The target is a class 2 adenylate cyclase from Actinomycetes.

Target sequence: MDLVEIERKREIGTAEESVRRHLSEAGWHASGPVVETDDYYSRPDVDFMETVECLRIRRNGASAEVTYEPPTTAVTHSAGDVIAKRETNVALGDGQADAAGRLLAALGMVHLVTVAKRRTLYRHPHTPGLTVAIDVVDNVGIFAEVEVLRSEAADGRELLEEIERGLGLTGFPAVDLPYRDLAMARSVRAWPAGLHLLSTGRPSQPSVDLGEVHRMIADIRCTSPRSTEEPLASPPQEA

Its site combines two helical stretches, around A185 and from E212 to R221, with loops that include P173 to P178. Nonpolar side chains such as L177, M216 and I220 lie among charged ones such as D176, R186 and R221. The binder is a 67-residue miniprotein with three helices.

Starting binder: MMEFLNNMRSQLKGVDDPDEYILILFFLYKRFKRTPFSRRDRRFLMREFRKALRRYDRLMRERARRQ

The predicted pose of the binder on its target:
């Protein structure tokens, strides 16, 4: 029987130490921290950020792996069937992470962003299948992620909400975007030119096109979907 | 649909840098476009995106005044 992962990430920021103390006081046991460094990629002809696919090389100490995650889009029947997301993981030998990166580059894959984080996992001895991760993500922020493994998604969601309430997490903003997306968005904080570097190339992560951002703005301001097929050539003028 | 809306609001809440704000909005918009919503839900969410874009406009004006 396949287990379903139900998870929610919340940004806890400066409350990190308070949340860690609460977990310890509630009997959760810490393991780690471990340092994970993820390099994310996309195909040159398919924007994995749009399709919500994942291709990454993860380094964790001496360990490394290449992972592909297909889109989470489900084919549903009237009975509510859900297609479970399947990961393909390939373990890499010592020192092979850089070689794997060169292989992906040689095949034409486009590097999107590097995400480095320190992760501490918390488990409770009386509740197997539940984990809380405290992630300190470089240049992104500090997060708590509750994960529940269950045979059915509905049961897992109710339990996840109960755990979040018991740990006092419900007051922190929920974050649906993956760390990849957050890292790309928040990289502008470190650049003197801001958003413009994201649209122009190599140091700015080439997967964000300012023209696409401007087309989004125009599309949102338009009240009619009839204009979506052939966008006008001129962008909106600056106000 | 309500789950998407609640996450959208939560992720934009408290973001005061207009460049960060518009990129988060852009990534949320890409997810919206790929998600199979009903036509009625798409109309509702488009109104919410318009509200979010008005806040972006305010953030841009506030930054310009500080110059």
């Amino acid at each position: 029987m396949d287990l379903v992962e139900i998870e929610r990430k919340r940004e806890i920021g400066t409350a990190e130490e308070s949340v860690r103390r609460h977990l310890s006081e509630a009997g959760w046991h810490a393991s780690g921290p471990v340092v994970e460094t993820d390099d994310y990629y996309s195909r040159p002809d398919v924007d994995f950020m749009e399709t919500v696919e994942c291709l990454r090389i993860r380094r964790n100490g001496a360990s490394a792996e290449v992972t592909y995650e297909p889109p989470t889009t489900a084919v549903t029947h009237s009975a509510g069937d859900v297609i479970a997301k399947r990961e393909t993981n390939v373990a890499l030998g010592d020192g092979q992470a850089d070689a794997a990166g060169r292989l992906l580059a040689a095949l034409g894959m486009v590097h999107l962003v590097t995400v480095a984080k320190r992760r501490t996992l918390y488990r409770h001895p009386h509740t197997p299948g539940l984990t809380v991760a405290i992630d300190v993500v470089d240049n992104v922020g500090i997060f708590a992620e509750v994960e529940v493994l269950r045979s059915e998604a509905a049961d897992g969601r109710e339990l996840l909400e109960e755990i979040e309430r018991g740990l006092g997490l419900t007051g922190f903003p929920a974050v649906d975007l993956p760390y990849r997306d957050l890292a790309m968005a928040r990289s502008v904080r470190a650049w003197p030119a801001g958003l413009h570097l994201l649209s122009t190339g190599r140091p700015s992560q080439p997967s964000v096109d300012l023209g696409e951002v401007h087309r989004m703005i125009a599309d949102i301001r338009c009240t009619s979907p009839r204009s979506t097929e052939e966008p006008l050539a001129s962008p909106p003028q600056e106000a | 649909m309500m789950e998407f809306l609640n996450n959208m609001r939560s992720q934009l809440k408290g973001v005061d840098d207009p460049d960060e704000y518009i990129l988060i909005l852009f990534f949320l918009y890409k997810r919206f476009k790929r998600t199979p919503f009903s036509r009625r839900d798409r109309r509702f969410l488009m109104r919410e995106f318009r509200k979010a874009l008005r806040r972006y406009d305010r953030l841009m004006r506030e930054r310009a005044r500080r110059q």

All structures and outcomes here are computed, so every effect on binding is a prediction rather than a measurement. Substitutions always refer to the binder, and each design is compared with the working design, the best one so far.

## Design 1

What happens with E3A, R31Q and R34A together?

Prediction: This is a poorer predicted binder. In the starting design, E3 and R31 form salt bridges with target R157 and D176, while R34 hydrogen-bonds to the backbone of target E50 and T51. The replacements are uncharged and cannot make salt bridges. The variant has no reliable placement, so the costliest change is unclear.

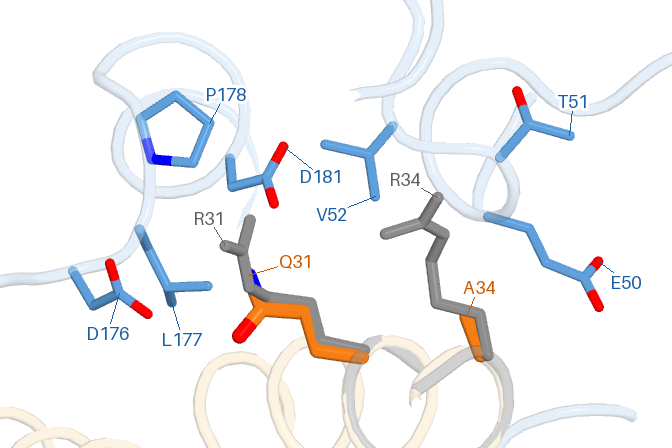
R34A and R31Q on the earlier pose near target E50, T51 and D176, with old side chains gray, new ones orange and target residues blue. Only one of the repeated predictions is pictured each time, with dashes for its possible hydrogen bonds; a bond that most other predictions lack is treated as absent in the text.

## Design 2

How does the binder take N7K, L53V and Y56M?

Prediction: The modelled interaction gets weaker. N7, in helix 1, rests against target D176. In helix 3, L53 lies against target I217, I220 and R221, and Y56 only grazes I217. A shorter valine might underfill that patch, but the new pose is too uncertain to tell.

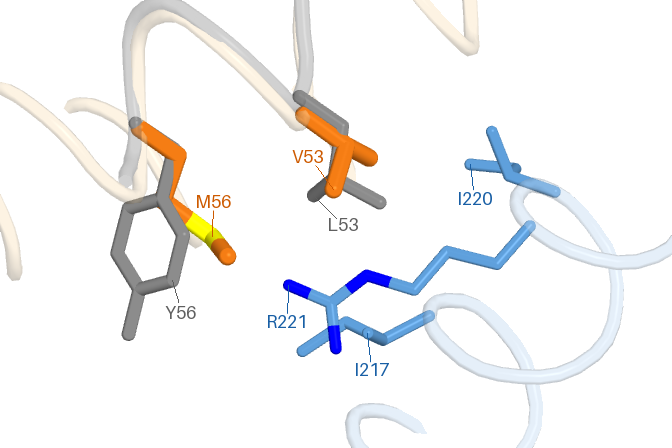
L53V and Y56M on the earlier pose, beside target I217, I220 and R221.

## Design 3

What does Q11F do on its own?

Prediction: It is predicted to be harmful. Q11, in helix 1, hydrogen-bonds to the backbone of target D176 and L177, which a phenyl ring cannot do. F11 meets target W191 instead, and the binder shifts, losing contacts that include the salt bridge from E20 to target R186. The glutamine's amide probably helps position the binder.

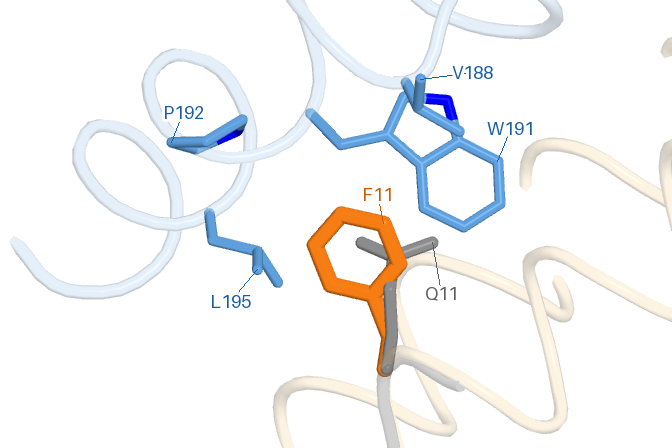
Q11F near target V188 and W191, with the old binder laid onto the new pose.

## Design 4

What about L23D with F26E, both in helix 2?

Prediction: The modelled interaction gets much weaker. L23 covers target A185 and V188, and F26 covers target E212, V213 and M216. No dependable pose emerges. Burying carboxylates against this mostly nonpolar surface is likely costly, and E26 may also repel target E212.

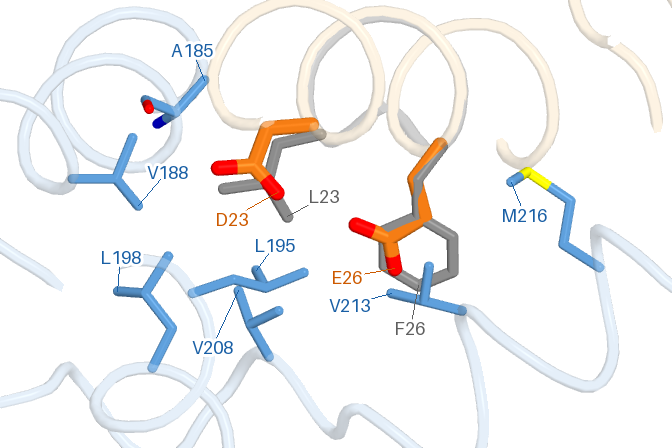
F26E and L23D on the earlier pose, near target A185, V188, V213 and M216.

## Design 5

How do E20D, I24L and F27L fare in helix 2?

Prediction: They give a poorer predicted binder. E20 pairs with target R186 and R189, I24 brushes target L177 and A185, and F27 nestles among target M49, L177, D181, M184 and A185. Aspartate has less reach than glutamate, and leucine less surface than phenylalanine. Either could matter, though the new pose is unresolved.

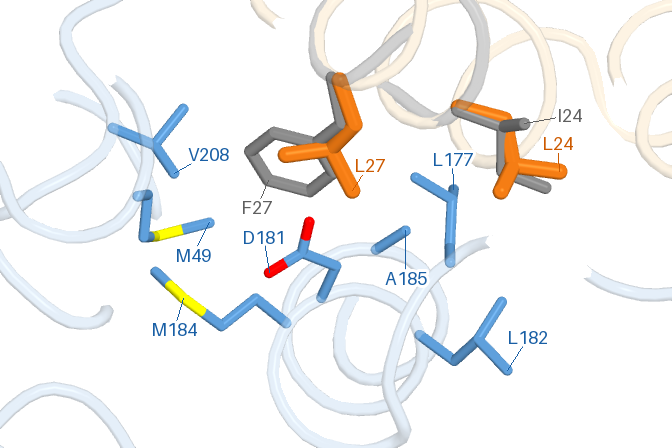
F27L and I24L on the earlier pose, near target M49, L177, M184 and A185.

## Design 6

What follows from E3D, F27K and R50F?

Prediction: The set is predicted to be harmful. It shortens the acid that reaches target R157, puts a charge into the largely nonpolar hollow around F27, and replaces an arginine lying along target I220. Losing the ring at 27 is a plausible cause, but the variant cannot be placed well enough to check.

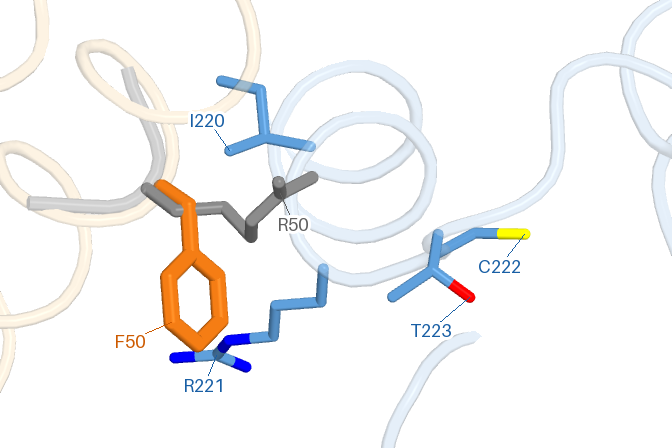
R50F on the earlier pose, beside target I220, R221 and T223.

## Design 7

What is the effect of N7F alone?

Prediction: The modelled interaction weakens. N7 sits against target D176, and no trustworthy pose shows where the phenylalanine goes. A small polar amide probably suits this acidic neighbour better than a bulky ring.

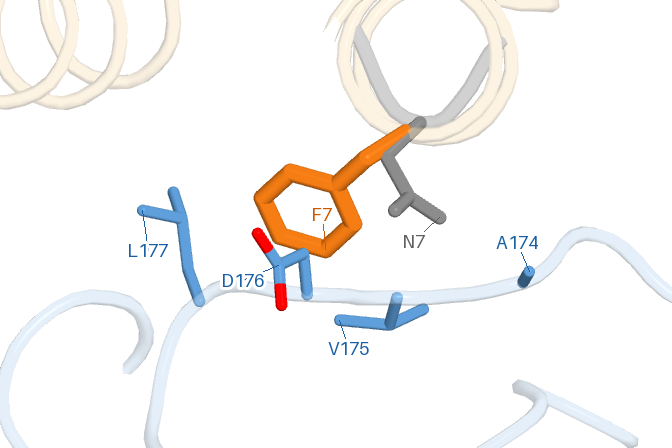
N7F on the earlier pose, beside target A174 to L177.

## Design 8

And Q11W, in helix 1?

Prediction: This is a poorer predicted binder. Q11 fits against target V175 to L177, whereas the tryptophan variant finds no clear position. Indole can donate a hydrogen bond, but its size and rigidity probably keep it from copying the glutamine's backbone bonds.

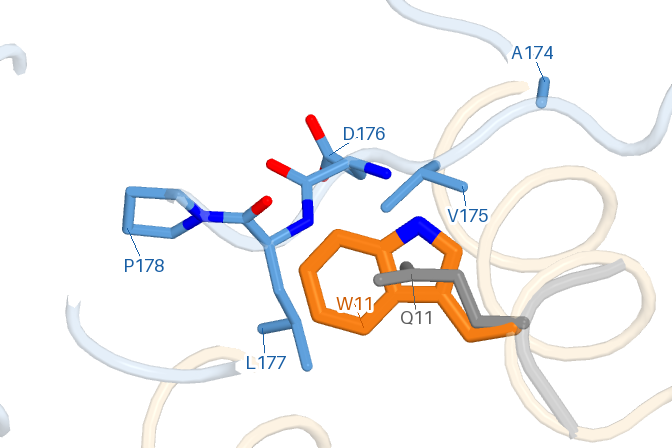
Q11W on the earlier pose, beside target V175, D176 and L177.

## Design 9

Where do Q11L and F49M lead?

Prediction: Together they are predicted to be harmful. L11 gives up the backbone hydrogen bonds and touches target A185, while M49, in the binder's helix 3, keeps the phenylalanine's contact with target I220. The binder shifts, gaining contacts at target D219 but losing the salt bridge to R186. The resemblance to Q11F points toward position 11, without clearing F49M.

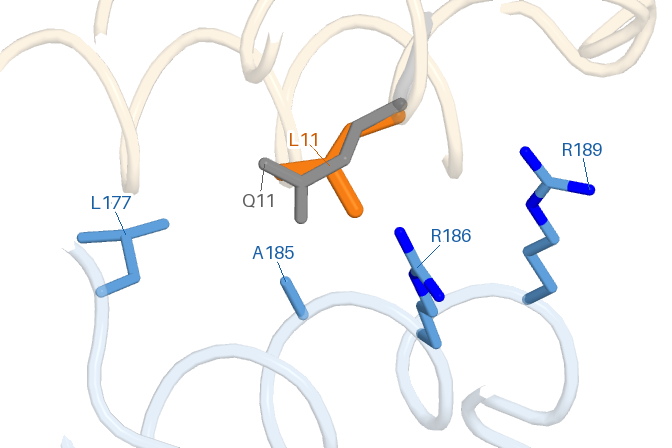
Q11L near target L177, A185 and R186, with the old binder laid onto the new pose.

## Design 10

What do E20Q, I22V and L28G do to helix 2's binding?

Prediction: The modelled interaction gets weaker. E20Q removes the charge that pairs with target R186 and R189, I22V trims a side chain facing target M216 and I217, and L28G removes one facing target L177. Glycine also tends to loosen helices. With the pose in doubt, these effects cannot be separated.

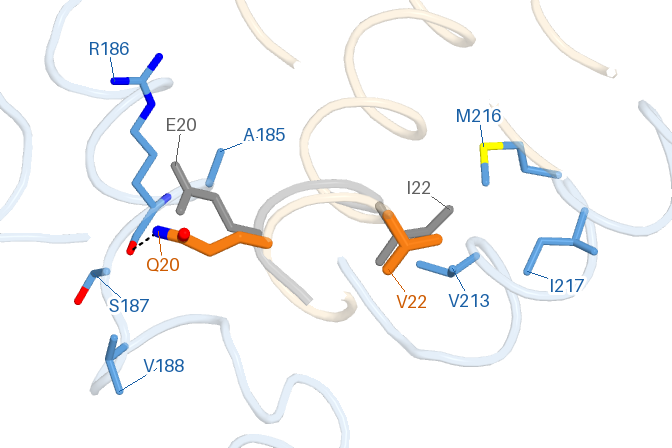
E20Q and I22V near target R186, M216 and I217.

## Design 11

How about L28V with R55E?

Prediction: This is a far better predicted binder, and it becomes the working design. V28 touches target L177 as the leucine does, and position 55, in helix 3, has no lasting target contact either way. Binder S10 and I24 settle against target P173 and A185, while Q11 loses its packing against D176. These small changes do not explain so large a gain, and neither substitution can take sole credit.

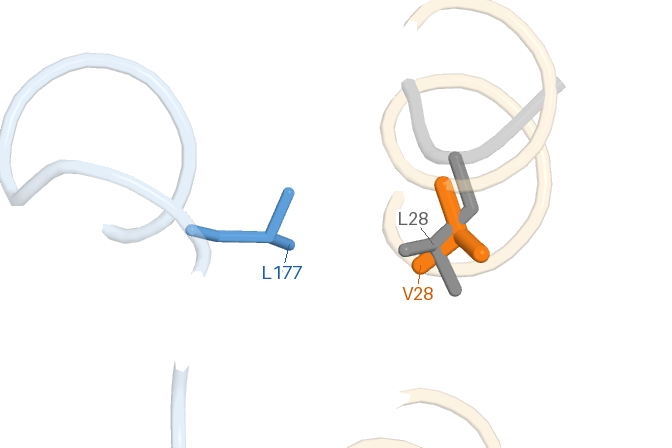
L28V beside target L177.

## Design 12

What do E3A, R31Q and R34A do on this new background?

Prediction: They are predicted to be very harmful. Again they remove the salt bridges to target R157 and D176, along with R34's contacts with target E50 to V52, and no reliable pose remains. At least one substitution seems poorly tolerated on both backgrounds.

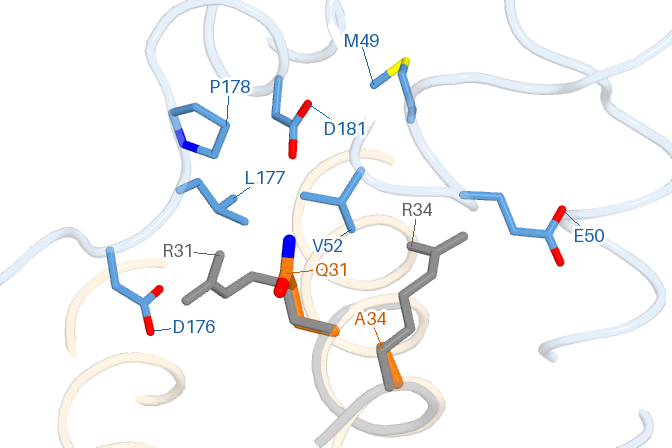
R34A and R31Q on the earlier pose, near target E50, V52 and D176.

## Design 13

What comes of D19W, I22L and F27L in helix 2?

Prediction: The modelled interaction becomes much weaker. D19 lies against target V188 and L195, where tryptophan may be too bulky. I22L reshapes the side chain facing target M216 and I217, and F27L removes the ring beside target M49 and A185. The pose is uncertain, and F27L, though shared with design 5, is never tested alone.

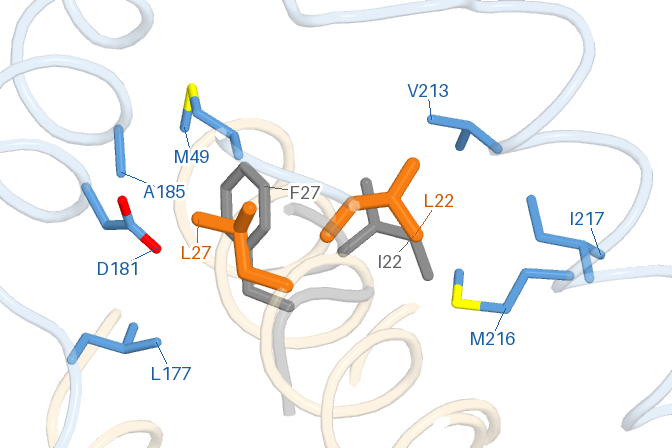
F27L and I22L near target M49, A185, M216 and I217.

## Design 14

How do E3L, D17S and E20D compare with the working design?

Prediction: They make a far poorer predicted binder. The salt bridges from E3 to target R157 and from E20 to R186 and R189 vanish, as does the loop residue D17's faint contact with V188. None of the replacements holds onto the target. The binder shifts, bringing F26 and F27 against target V208 and breaking Q11's hydrogen bonds. The lost charge pairs may help keep it aligned.

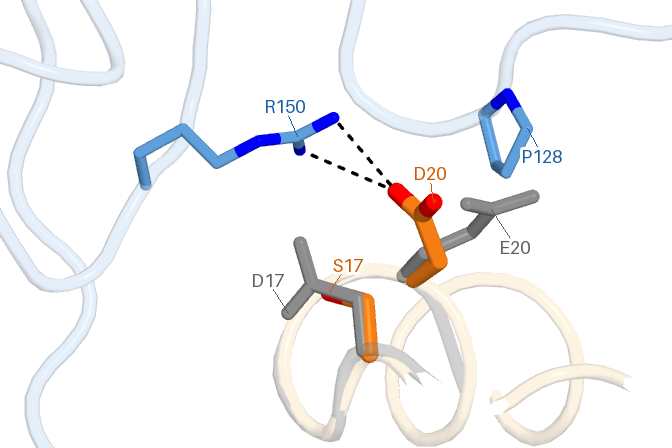
E20D and D17S near target P128 and R150, with the old binder laid onto the new pose.

## Design 15

What happens with D17E, I24L and R34S?

Prediction: The combination is predicted to be helpful, and all three carry forward. E17 still only skims target V188, and L24 keeps target A185 but leaves L177. S34 loses the arginine's hydrogen bond to target E50 and merely brushes that loop, while R31 loses its salt bridge to target D176. These losses do not explain the gain, but they suggest that neither interaction is essential.

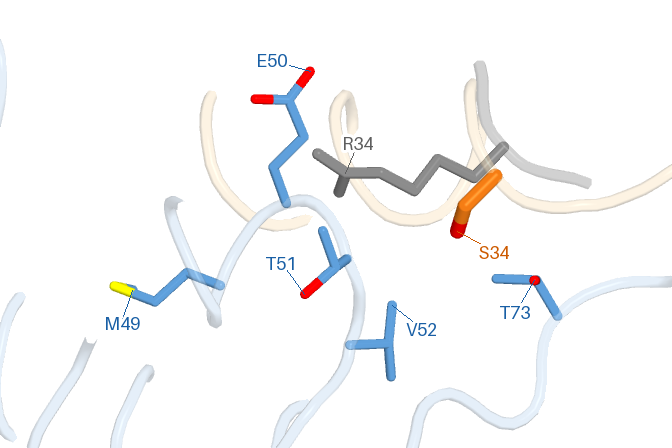
R34S beside target E50, V52 and T73.

## Design 16

What does V28I do by itself?

Prediction: The modelled interaction gets stronger, and the substitution is kept. Both side chains contact target L177. Isoleucine keeps valine's branching next to the backbone and adds a carbon, which may give a snugger fit, although the contacts alone do not show why it helps.

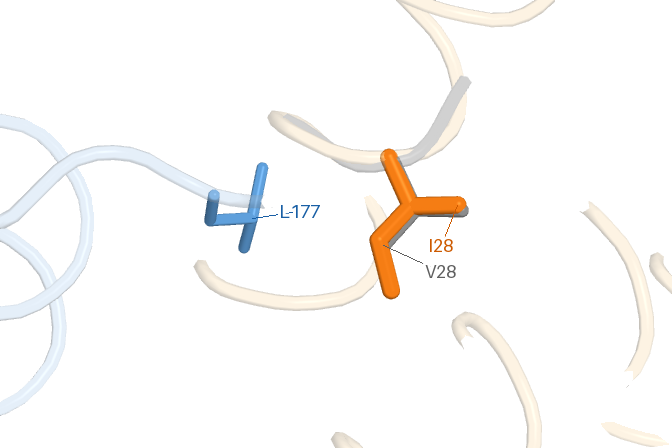
V28I beside target L177.

## What the target wants

Design 16 is the best overall, a far better predicted binder than the start, with a confidently modelled interface. It carries D17E, I24L, L28I, R34S and R55E.

Final binder: MMEFLNNMRSQLKGVDEPDEYILLLFFIYKRFKSTPFSRRDRRFLMREFRKALREYDRLMRERARRQ

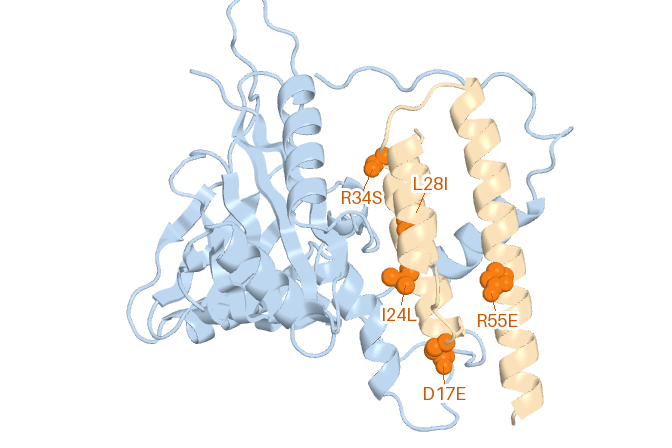
The final complex, with the target pale blue, the binder pale orange and side chains that differ from the start as orange spheres.

The predictions favor a nonpolar face on helix 2: I22, L23, L24, F26, F27 and I28, covering target L177, A185, V213 and M216. Isoleucine outperforms valine at 28, and every design lacking the ring at 27 fares worse, though always with other changes present. Helix 3 extends this surface with M46, F49 and L53 around target I220.

Around that core, the models favor well-placed polar groups: N7 against target D176, Q11 bonding to the backbone of D176 and L177, and a full-length glutamate at 20 for target R186 and R189. Binder K30 and D57 add salt bridges to target D47, E212 and R221, though neither is tested. Position 34 can be small and polar.

The predictions argue against aromatic rings at 7 or 11, charges in the nonpolar core at 23, 26 and 27, and, more tentatively, shortening or neutralizing E20.